Scientist: The target is a DUF6916 domain-containing protein from Gammaproteobacteria: MYPMPSYALLSEAVGQSFHLWLSPEQVLPVELLGVEEGIAMTPRHHCYHAHFVLPPQCSLPQDVYRLGPPGEEGWALLLTPGQPVEDGRHVLQAVFHTDRPA
The starting design is a 75-residue minibinder: MSEQEKRDVLEQVDAAIQEIELLLSIKDRKSEPYLAGREMGRNLIIVIRRLVREGGIERRLGEERIARVKELLNR

Backbone model:
């Protein structure tokens, strides 16, 4: 297991495919649409959001999923449904909240 | 889940609660963002209960978060 992805790492991966595990045997390909800074509650935290679009006609509820680059172990992420893209594909959002260096 | 993953998930739960609080502070309670905040809150309670059942979040920590979300939904 490797550390949670940084804002910079995710920003550089926009447009790339990731694997979302539906089960130990089933993988769903998703695309990273974008990464945006969020509002941290304190100056010592960094909050950012990543948005993943699902394939057509797929939807998933809010839950913790394993998601990462293809062939990687990935991360346990709480993914929350967001606003669908213009063509109707569903989106899941991951929210990251990490300590900033002092 | 490893102990580090449990901590990471708990941090994400806390960030989600923060987002729910922000959405529920919206004055127009019929707006799409406000209503999304309510749905997110209800769903997060379900997820936290499952994580506690599965050992992904320690029971006391999970119940504290559920109580916080319920408080936000009851404002």
């Amino acid at each position: 297991m490797y550390p949670m992805p940084s804002y910079a790492l995710l920003s550089e991966a926009v447009g790339q495919s990731f694997h979302l595990w539906l089960s130990p045997e089933q993988v769903l390909p998703v695309e990273l649409l974008g990464v945006e800074e969020g509002i941290a509650m304190t100056p010592r935290h960094h909050c950012y959001h990543a948005h993943f679009v699902l394939p057509p006609q797929c939807s998933l509820p809010q839950d913790v999923y394993r998601l990462g680059p293809p062939g990687e172990e990935g991360w346990a992420l709480l993914l929350t449904p967001g606003q669908p893209v213009e063509d109707g594909r569903h989106v899941l959002q991951a929210v990251f909240h990490t300590d900033r260096p002092a | 889940m490893s102990e580090q993953e449990k901590r990471d998930v708990l941090e994400q739960v806390d960030a989600a609660i923060q987002e729910i609080e922000l959405l529920l502070s919206i004055k127009d309670r019929k707006s799409e963002p406000y209503l999304a905040g309510r749905e997110m809150g209800r769903n997060l309670i379900i997820v936290i209960r499952r994580l506690v059942r599965e050992g992904g979040i320690e029971r006391r920590l999970g119940e504290e978060r559920i109580a916080r979300v319920k408080e936000l939904l009851n404002r």
Where do they meet?

Colleague: Mostly along the target's strands. Binder helix 1 pairs Glu5 with target Arg66, while its Gln12 hydrogen-bonds to the target backbone. Helix 2 rests against target Gln62, Val64 and Thr80, and pairs its Arg50 with target Asp63. All structures and binding outcomes here are computed, not measured. Each round mutates the best binder so far, the template, and only improvements carry forward.

Scientist: What comes of glutamate 19 to threonine, methionine 40 to asparagine and asparagine 43 to tyrosine?

Colleague: Predicted binding is greatly reduced. Position 40 largely loses its packing against target Thr80, and position 19 its faint contact with target His49 and Val95. Tyr43 still meets target Gln62. Lost packing may contribute, but no mutation is isolated.

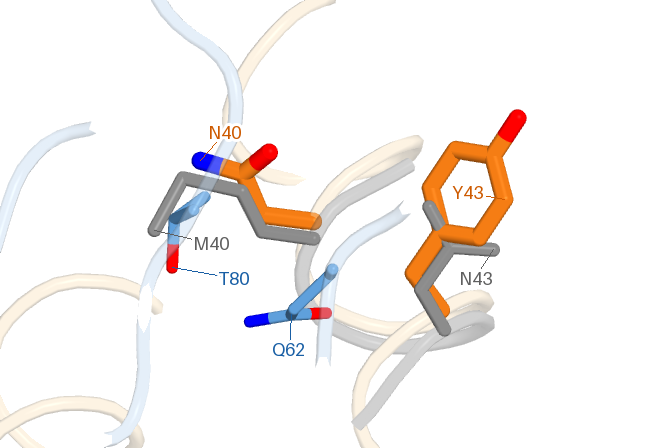
Asparagine 43 to tyrosine and methionine 40 to asparagine near target Gln62 and Thr80, with old side chains gray, new ones orange and target residues blue. Throughout, dashed lines are the polar contacts of just the one model drawn; only those that persist from model to model count as bonds in the text.

Scientist: And glutamate 5 to tryptophan with glycine 56 to valine?

Colleague: The modelled interface improves, and this becomes the template. Trp5 trades a salt bridge for packing across target Arg66, Trp75 and Ala76. Binder Leu22 also gains contact with target Ile39. Val56, in a binder loop, has no lasting target contact, but could contribute indirectly.

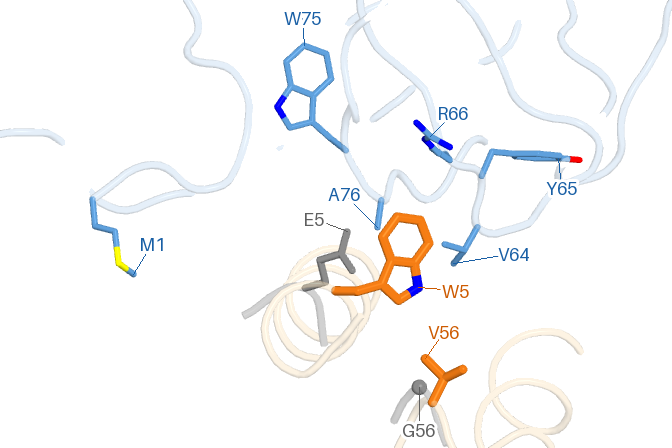
Glutamate 5 to tryptophan and glycine 56 to valine, with target Arg66, Trp75 and Ala76.

Scientist: Tryptophan 5 to phenylalanine, with glutamate 19 to glutamine?

Colleague: That is a much poorer predicted binder. The smaller ring keeps only target Ala76, and Gln19 lacks the hydrogen bond that the template's Glu19 makes to target His49. That histidine may prefer a charged acceptor.

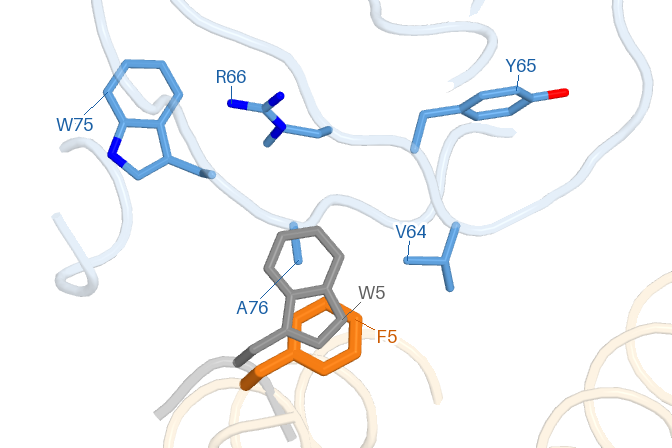
Tryptophan 5 to phenylalanine beside target Arg66, Trp75 and Ala76.

Scientist: What about glutamine 18 to tyrosine alone?

Colleague: Predicted binding is improved, so Tyr18 joins the template. Both side chains lie against target Met41 and His97; the aromatic ring probably offers them a broader, more rigid surface.

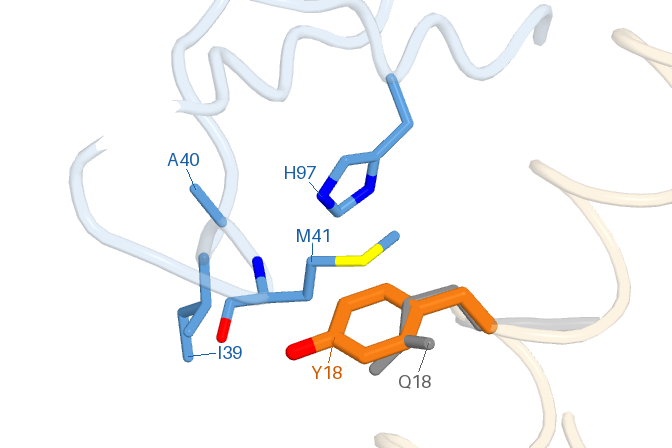
Glutamine 18 to tyrosine beside target Met41 and His97.

Scientist: Alanine 15 to glycine and glutamate 32 to aspartate?

Colleague: The modelled interface deteriorates. Glycine removes the methyl resting on target Val95 and may loosen the helix, while the shorter Asp32 loses a hydrogen bond to target Gln83.

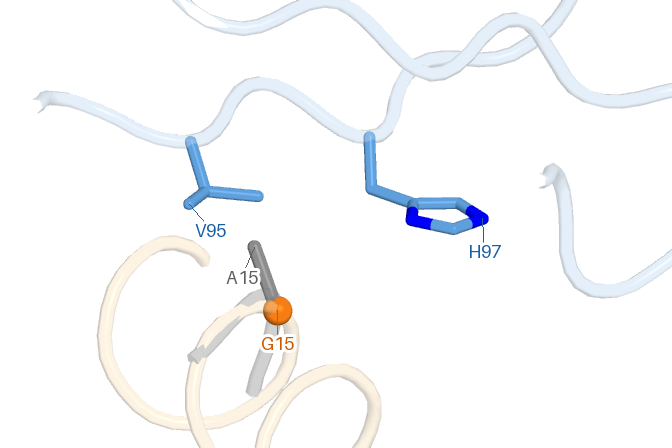
Alanine 15 to glycine near target Val95 and His97.

Scientist: How does tryptophan 5 to glutamate fare with arginine 38 to methionine?

Colleague: Predicted binding is essentially unchanged, and the template stays. The salt bridge to target Arg66 replaces the ring's packing, while neither residue 38 engages the target. The two options at position 5 may be comparable.

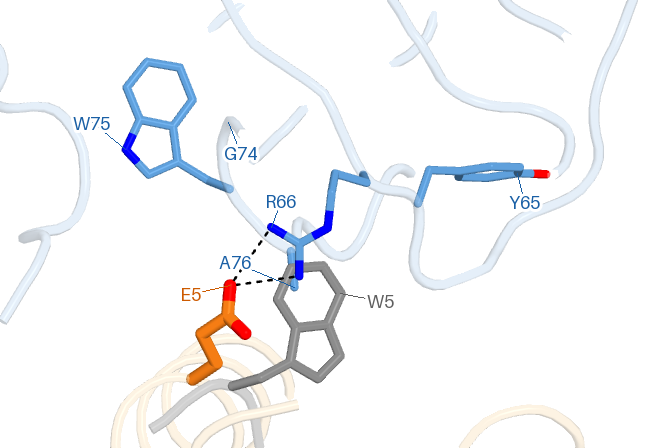
Tryptophan 5 to glutamate near target Arg66 and Trp75.

Scientist: Glutamate 32 to leucine, glutamate 39 to glutamine and valine 47 to alanine?

Colleague: Predicted binding is sharply reduced. Leucine's side chain cannot hydrogen-bond to target Gln83, Ala47 no longer reaches target Asp63, and position 39 loses a glancing contact with target Gln62. The losses may add up.

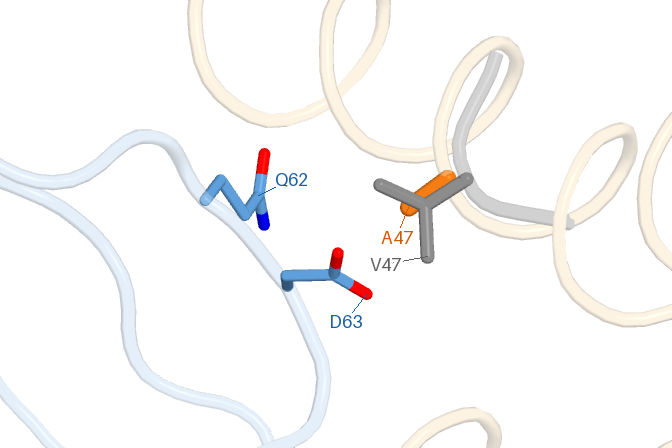
Valine 47 to alanine near target Gln62 and Asp63.

Scientist: What does glutamine 4 to tryptophan do?

Colleague: It gives a poorer predicted binder. Where glutamine only grazed target Pro3, Trp4 lies against target Tyr2 and Pro3, but binder Trp5 loses target Arg66 and Trp75. The new packing seems to come at its neighbour's expense.

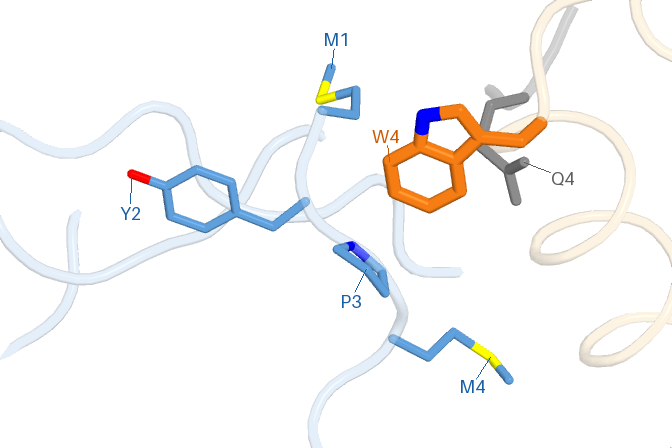
Glutamine 4 to tryptophan beside target Tyr2 and Pro3.

Scientist: Aspartate 8 to histidine, glutamate 19 to leucine and leucine 51 to alanine?

Colleague: The modelled interface deteriorates badly. His8 adds contacts with target Trp75 and Ala76, but Leu19 cannot hydrogen-bond to target His49, and Ala51 loses a light contact with target Val64. The missing bond may outweigh the gains.

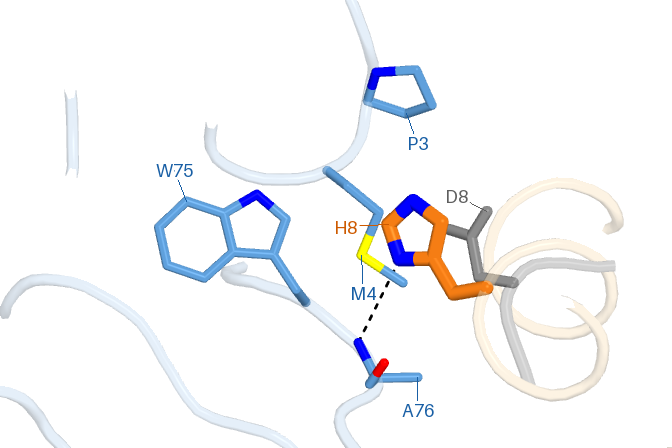
Aspartate 8 to histidine near target Met4, Trp75 and Ala76.

Scientist: And glutamate 39 to glutamine by itself?

Colleague: Predicted binding is about the same, so the template keeps glutamate. Either residue merely brushes target Gln62. This suggests that the earlier round containing it suffered mainly from the mutations at 32 and 47.

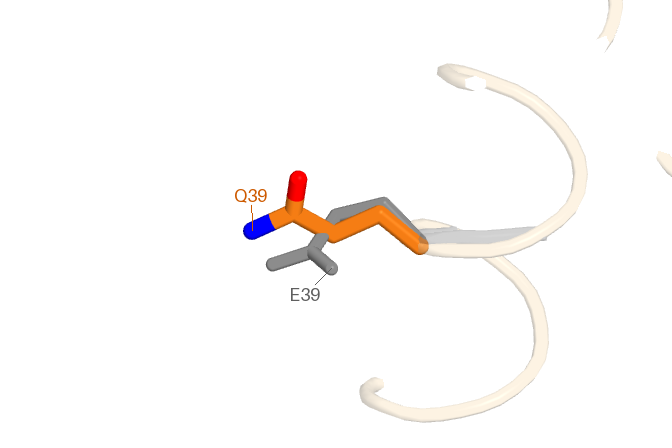
Glutamate 39 to glutamine, with no target residue near enough to show.

Scientist: Glutamine 12 to glycine?

Colleague: That is a far poorer predicted binder. Gln12 nestles against target Met4 and Leu77 and hydrogen-bonds to the backbone of target Leu78 and Val95. Glycine leaves only a trace of contact, apparently removing an anchor and perhaps destabilising the helix.

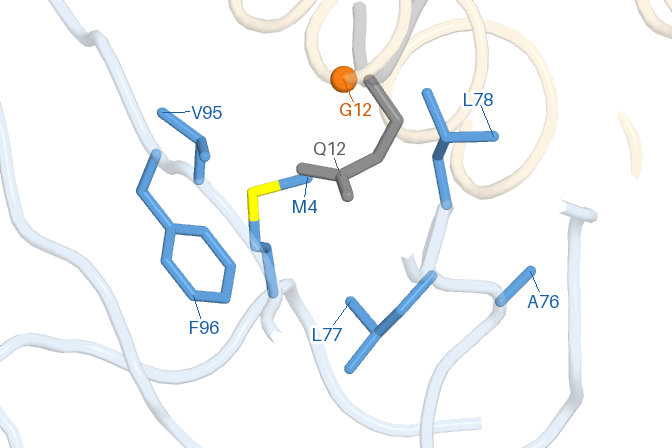
Glutamine 12 to glycine among target Met4, Leu77, Leu78 and Val95.

Scientist: Aspartate 8 to phenylalanine, glutamine 12 to methionine and asparagine 43 to glutamine?

Colleague: Predicted binding is greatly reduced. Positions 8 and 43 keep their partners. Met12 contacts target Leu77, Leu78, Ala94 and Phe96 but forfeits the backbone hydrogen bonds, suggesting that nonpolar packing cannot replace the amide.

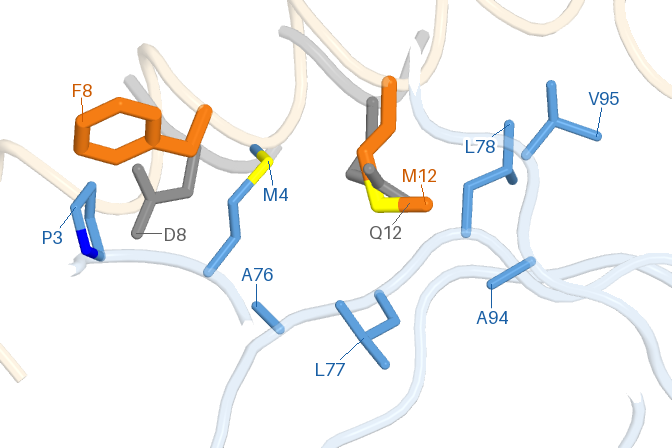
Glutamine 12 to methionine and aspartate 8 to phenylalanine near target Pro3, Met4 and Leu78.

Scientist: What of valine 13 to methionine, glutamate 32 to arginine and arginine 50 to alanine?

Colleague: The modelled interface deteriorates severely. Ala50 gives up the salt bridge to target Asp63, and Arg32 the hydrogen bond to target Gln83. Position 13 stays marginal against target Leu78, so the polar losses are likelier causes.

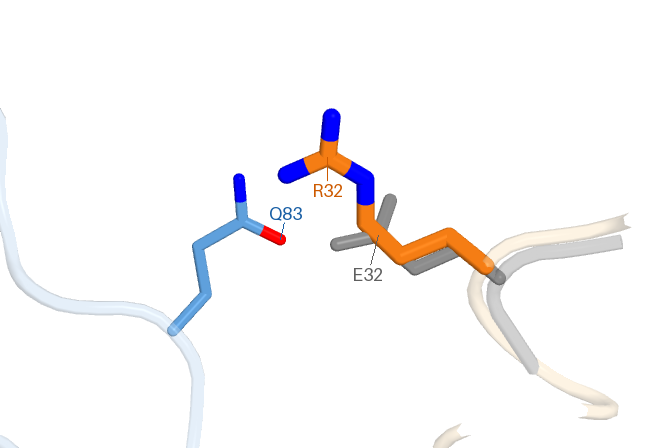
Glutamate 32 to arginine beside target Gln83.

Scientist: Tryptophan 5 to glutamate with tyrosine 18 to histidine?

Colleague: Predicted binding is reduced. Glu5 pairs with target Arg66 again. His18 keeps target Met41 and bonds to the backbone of target Ile39, but loses target His97. Since Glu5 was tolerated earlier, losing tyrosine probably matters more.

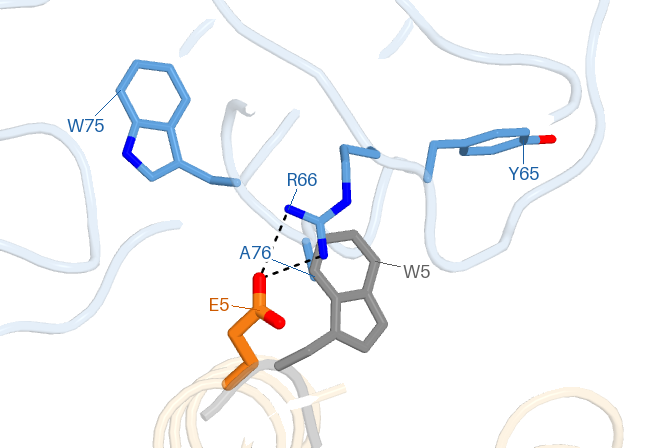
Tryptophan 5 to glutamate beside target Arg66 and Ala76.

Scientist: Aspartate 8 to phenylalanine with alanine 15 to glycine?

Colleague: This is a poorer predicted binder. Phe8 retains target Pro3 and Met4, whereas Gly15 loses target Val95. Both rounds with Gly15 fall behind, hinting that the methyl is useful, though neither isolates it.

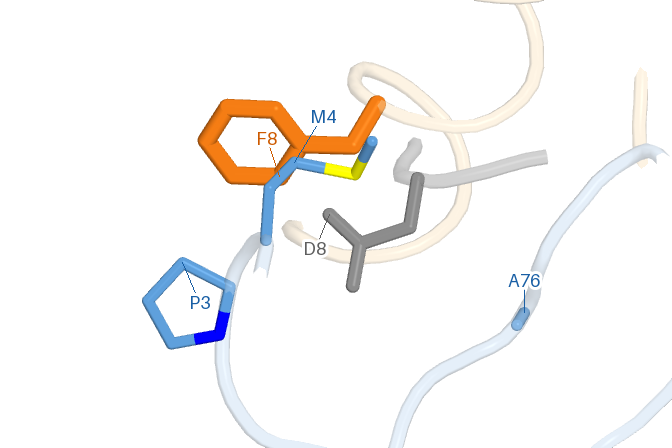
Aspartate 8 to phenylalanine near target Pro3 and Met4.

Scientist: Glutamine 4 to histidine, glutamate 19 to alanine and asparagine 43 to tyrosine?

Colleague: Predicted binding is much reduced. Ala19 keeps target Val95 but loses the bond to target His49. His4 makes no lasting contact, and Tyr43 only skims target Gln62. Every replacement of Glu19 so far accompanies a large drop, always alongside other mutations.

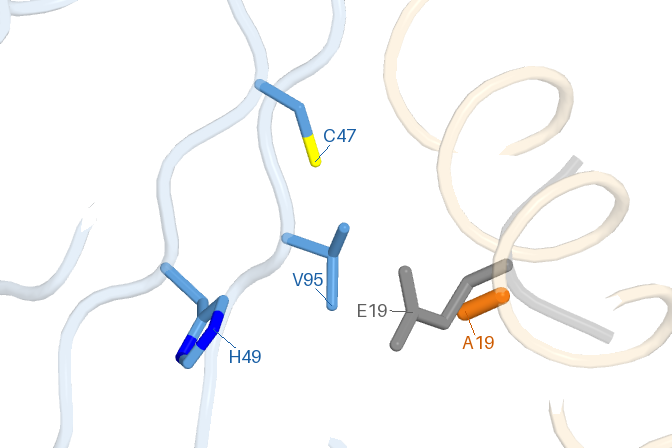
Glutamate 19 to alanine near target His49 and Val95.

Scientist: Tryptophan 5 to glutamate, alanine 16 to leucine and arginine 50 to lysine?

Colleague: This is a better predicted binder, and becomes the template. Leu16 settles against target Leu78, which alanine hardly reached. Lys50 preserves the salt bridge to target Asp63 and adds packing there. Glu5 pairs with target Arg66, despite the like charge of target Glu73 nearby. The leucine's hydrophobic contact is a plausible cause, but the credit cannot be divided.

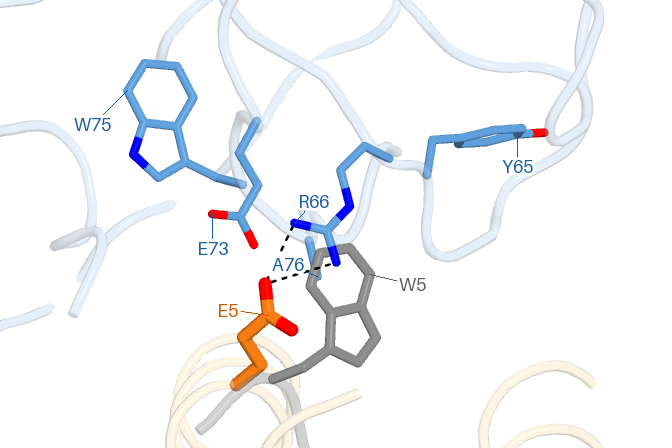
Tryptophan 5 to glutamate near target Arg66 and Glu73.

Scientist: Glutamate 5 to leucine and asparagine 43 to histidine?

Colleague: The modelled interface deteriorates. Leu5 touches target Ala76 but cannot form the salt bridge to target Arg66, and His43 has less contact with target Gln62. Either loss could explain it.

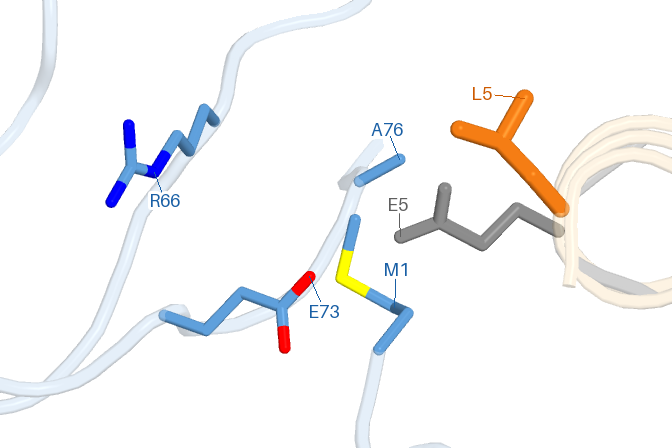
Glutamate 5 to leucine near target Arg66, Glu73 and Ala76.

Scientist: Which design is best overall?

Colleague: The current template, a far better predicted binder than the start, with a confidently modelled interface: MSEQEKRDVLEQVDALIYEIELLLSIKDRKSEPYLAGREMGRNLIIVIRKLVREGVIERRLGEERIARVKELLNR
It carries alanine 16 to leucine, glutamine 18 to tyrosine, arginine 50 to lysine and glycine 56 to valine.

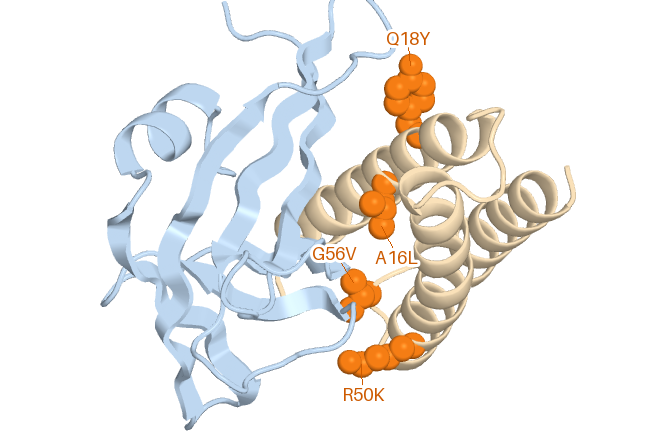
The final complex, target pale blue and binder pale orange, with side chains that differ from the start as orange spheres.

Scientist: So what does this target want from a binder?

Colleague: On helix 1, the predictions favor glutamine at 12 for bonding to the target backbone and tyrosine at 18 against target Met41 and His97, both supported by single mutations. Combined mutations suggest alanine at 15 on target Val95, leucine at 16 on target Leu78, and glutamate at 19 for target His49. Position 5 appears to need contact with target Arg66, through glutamate or tryptophan.

On helix 2, again from combined mutations, they favor glutamate at 32 for target Gln83, methionine at 40 on target Thr80, asparagine at 43 on target Gln62, and valine at 47 and a positive charge at 50 beside target Asp63. They disfavor glycine at 12 or 15, tryptophan at 4, and exchanging the hydrogen-bonding side chains at 12, 19 or 32 for nonpolar ones.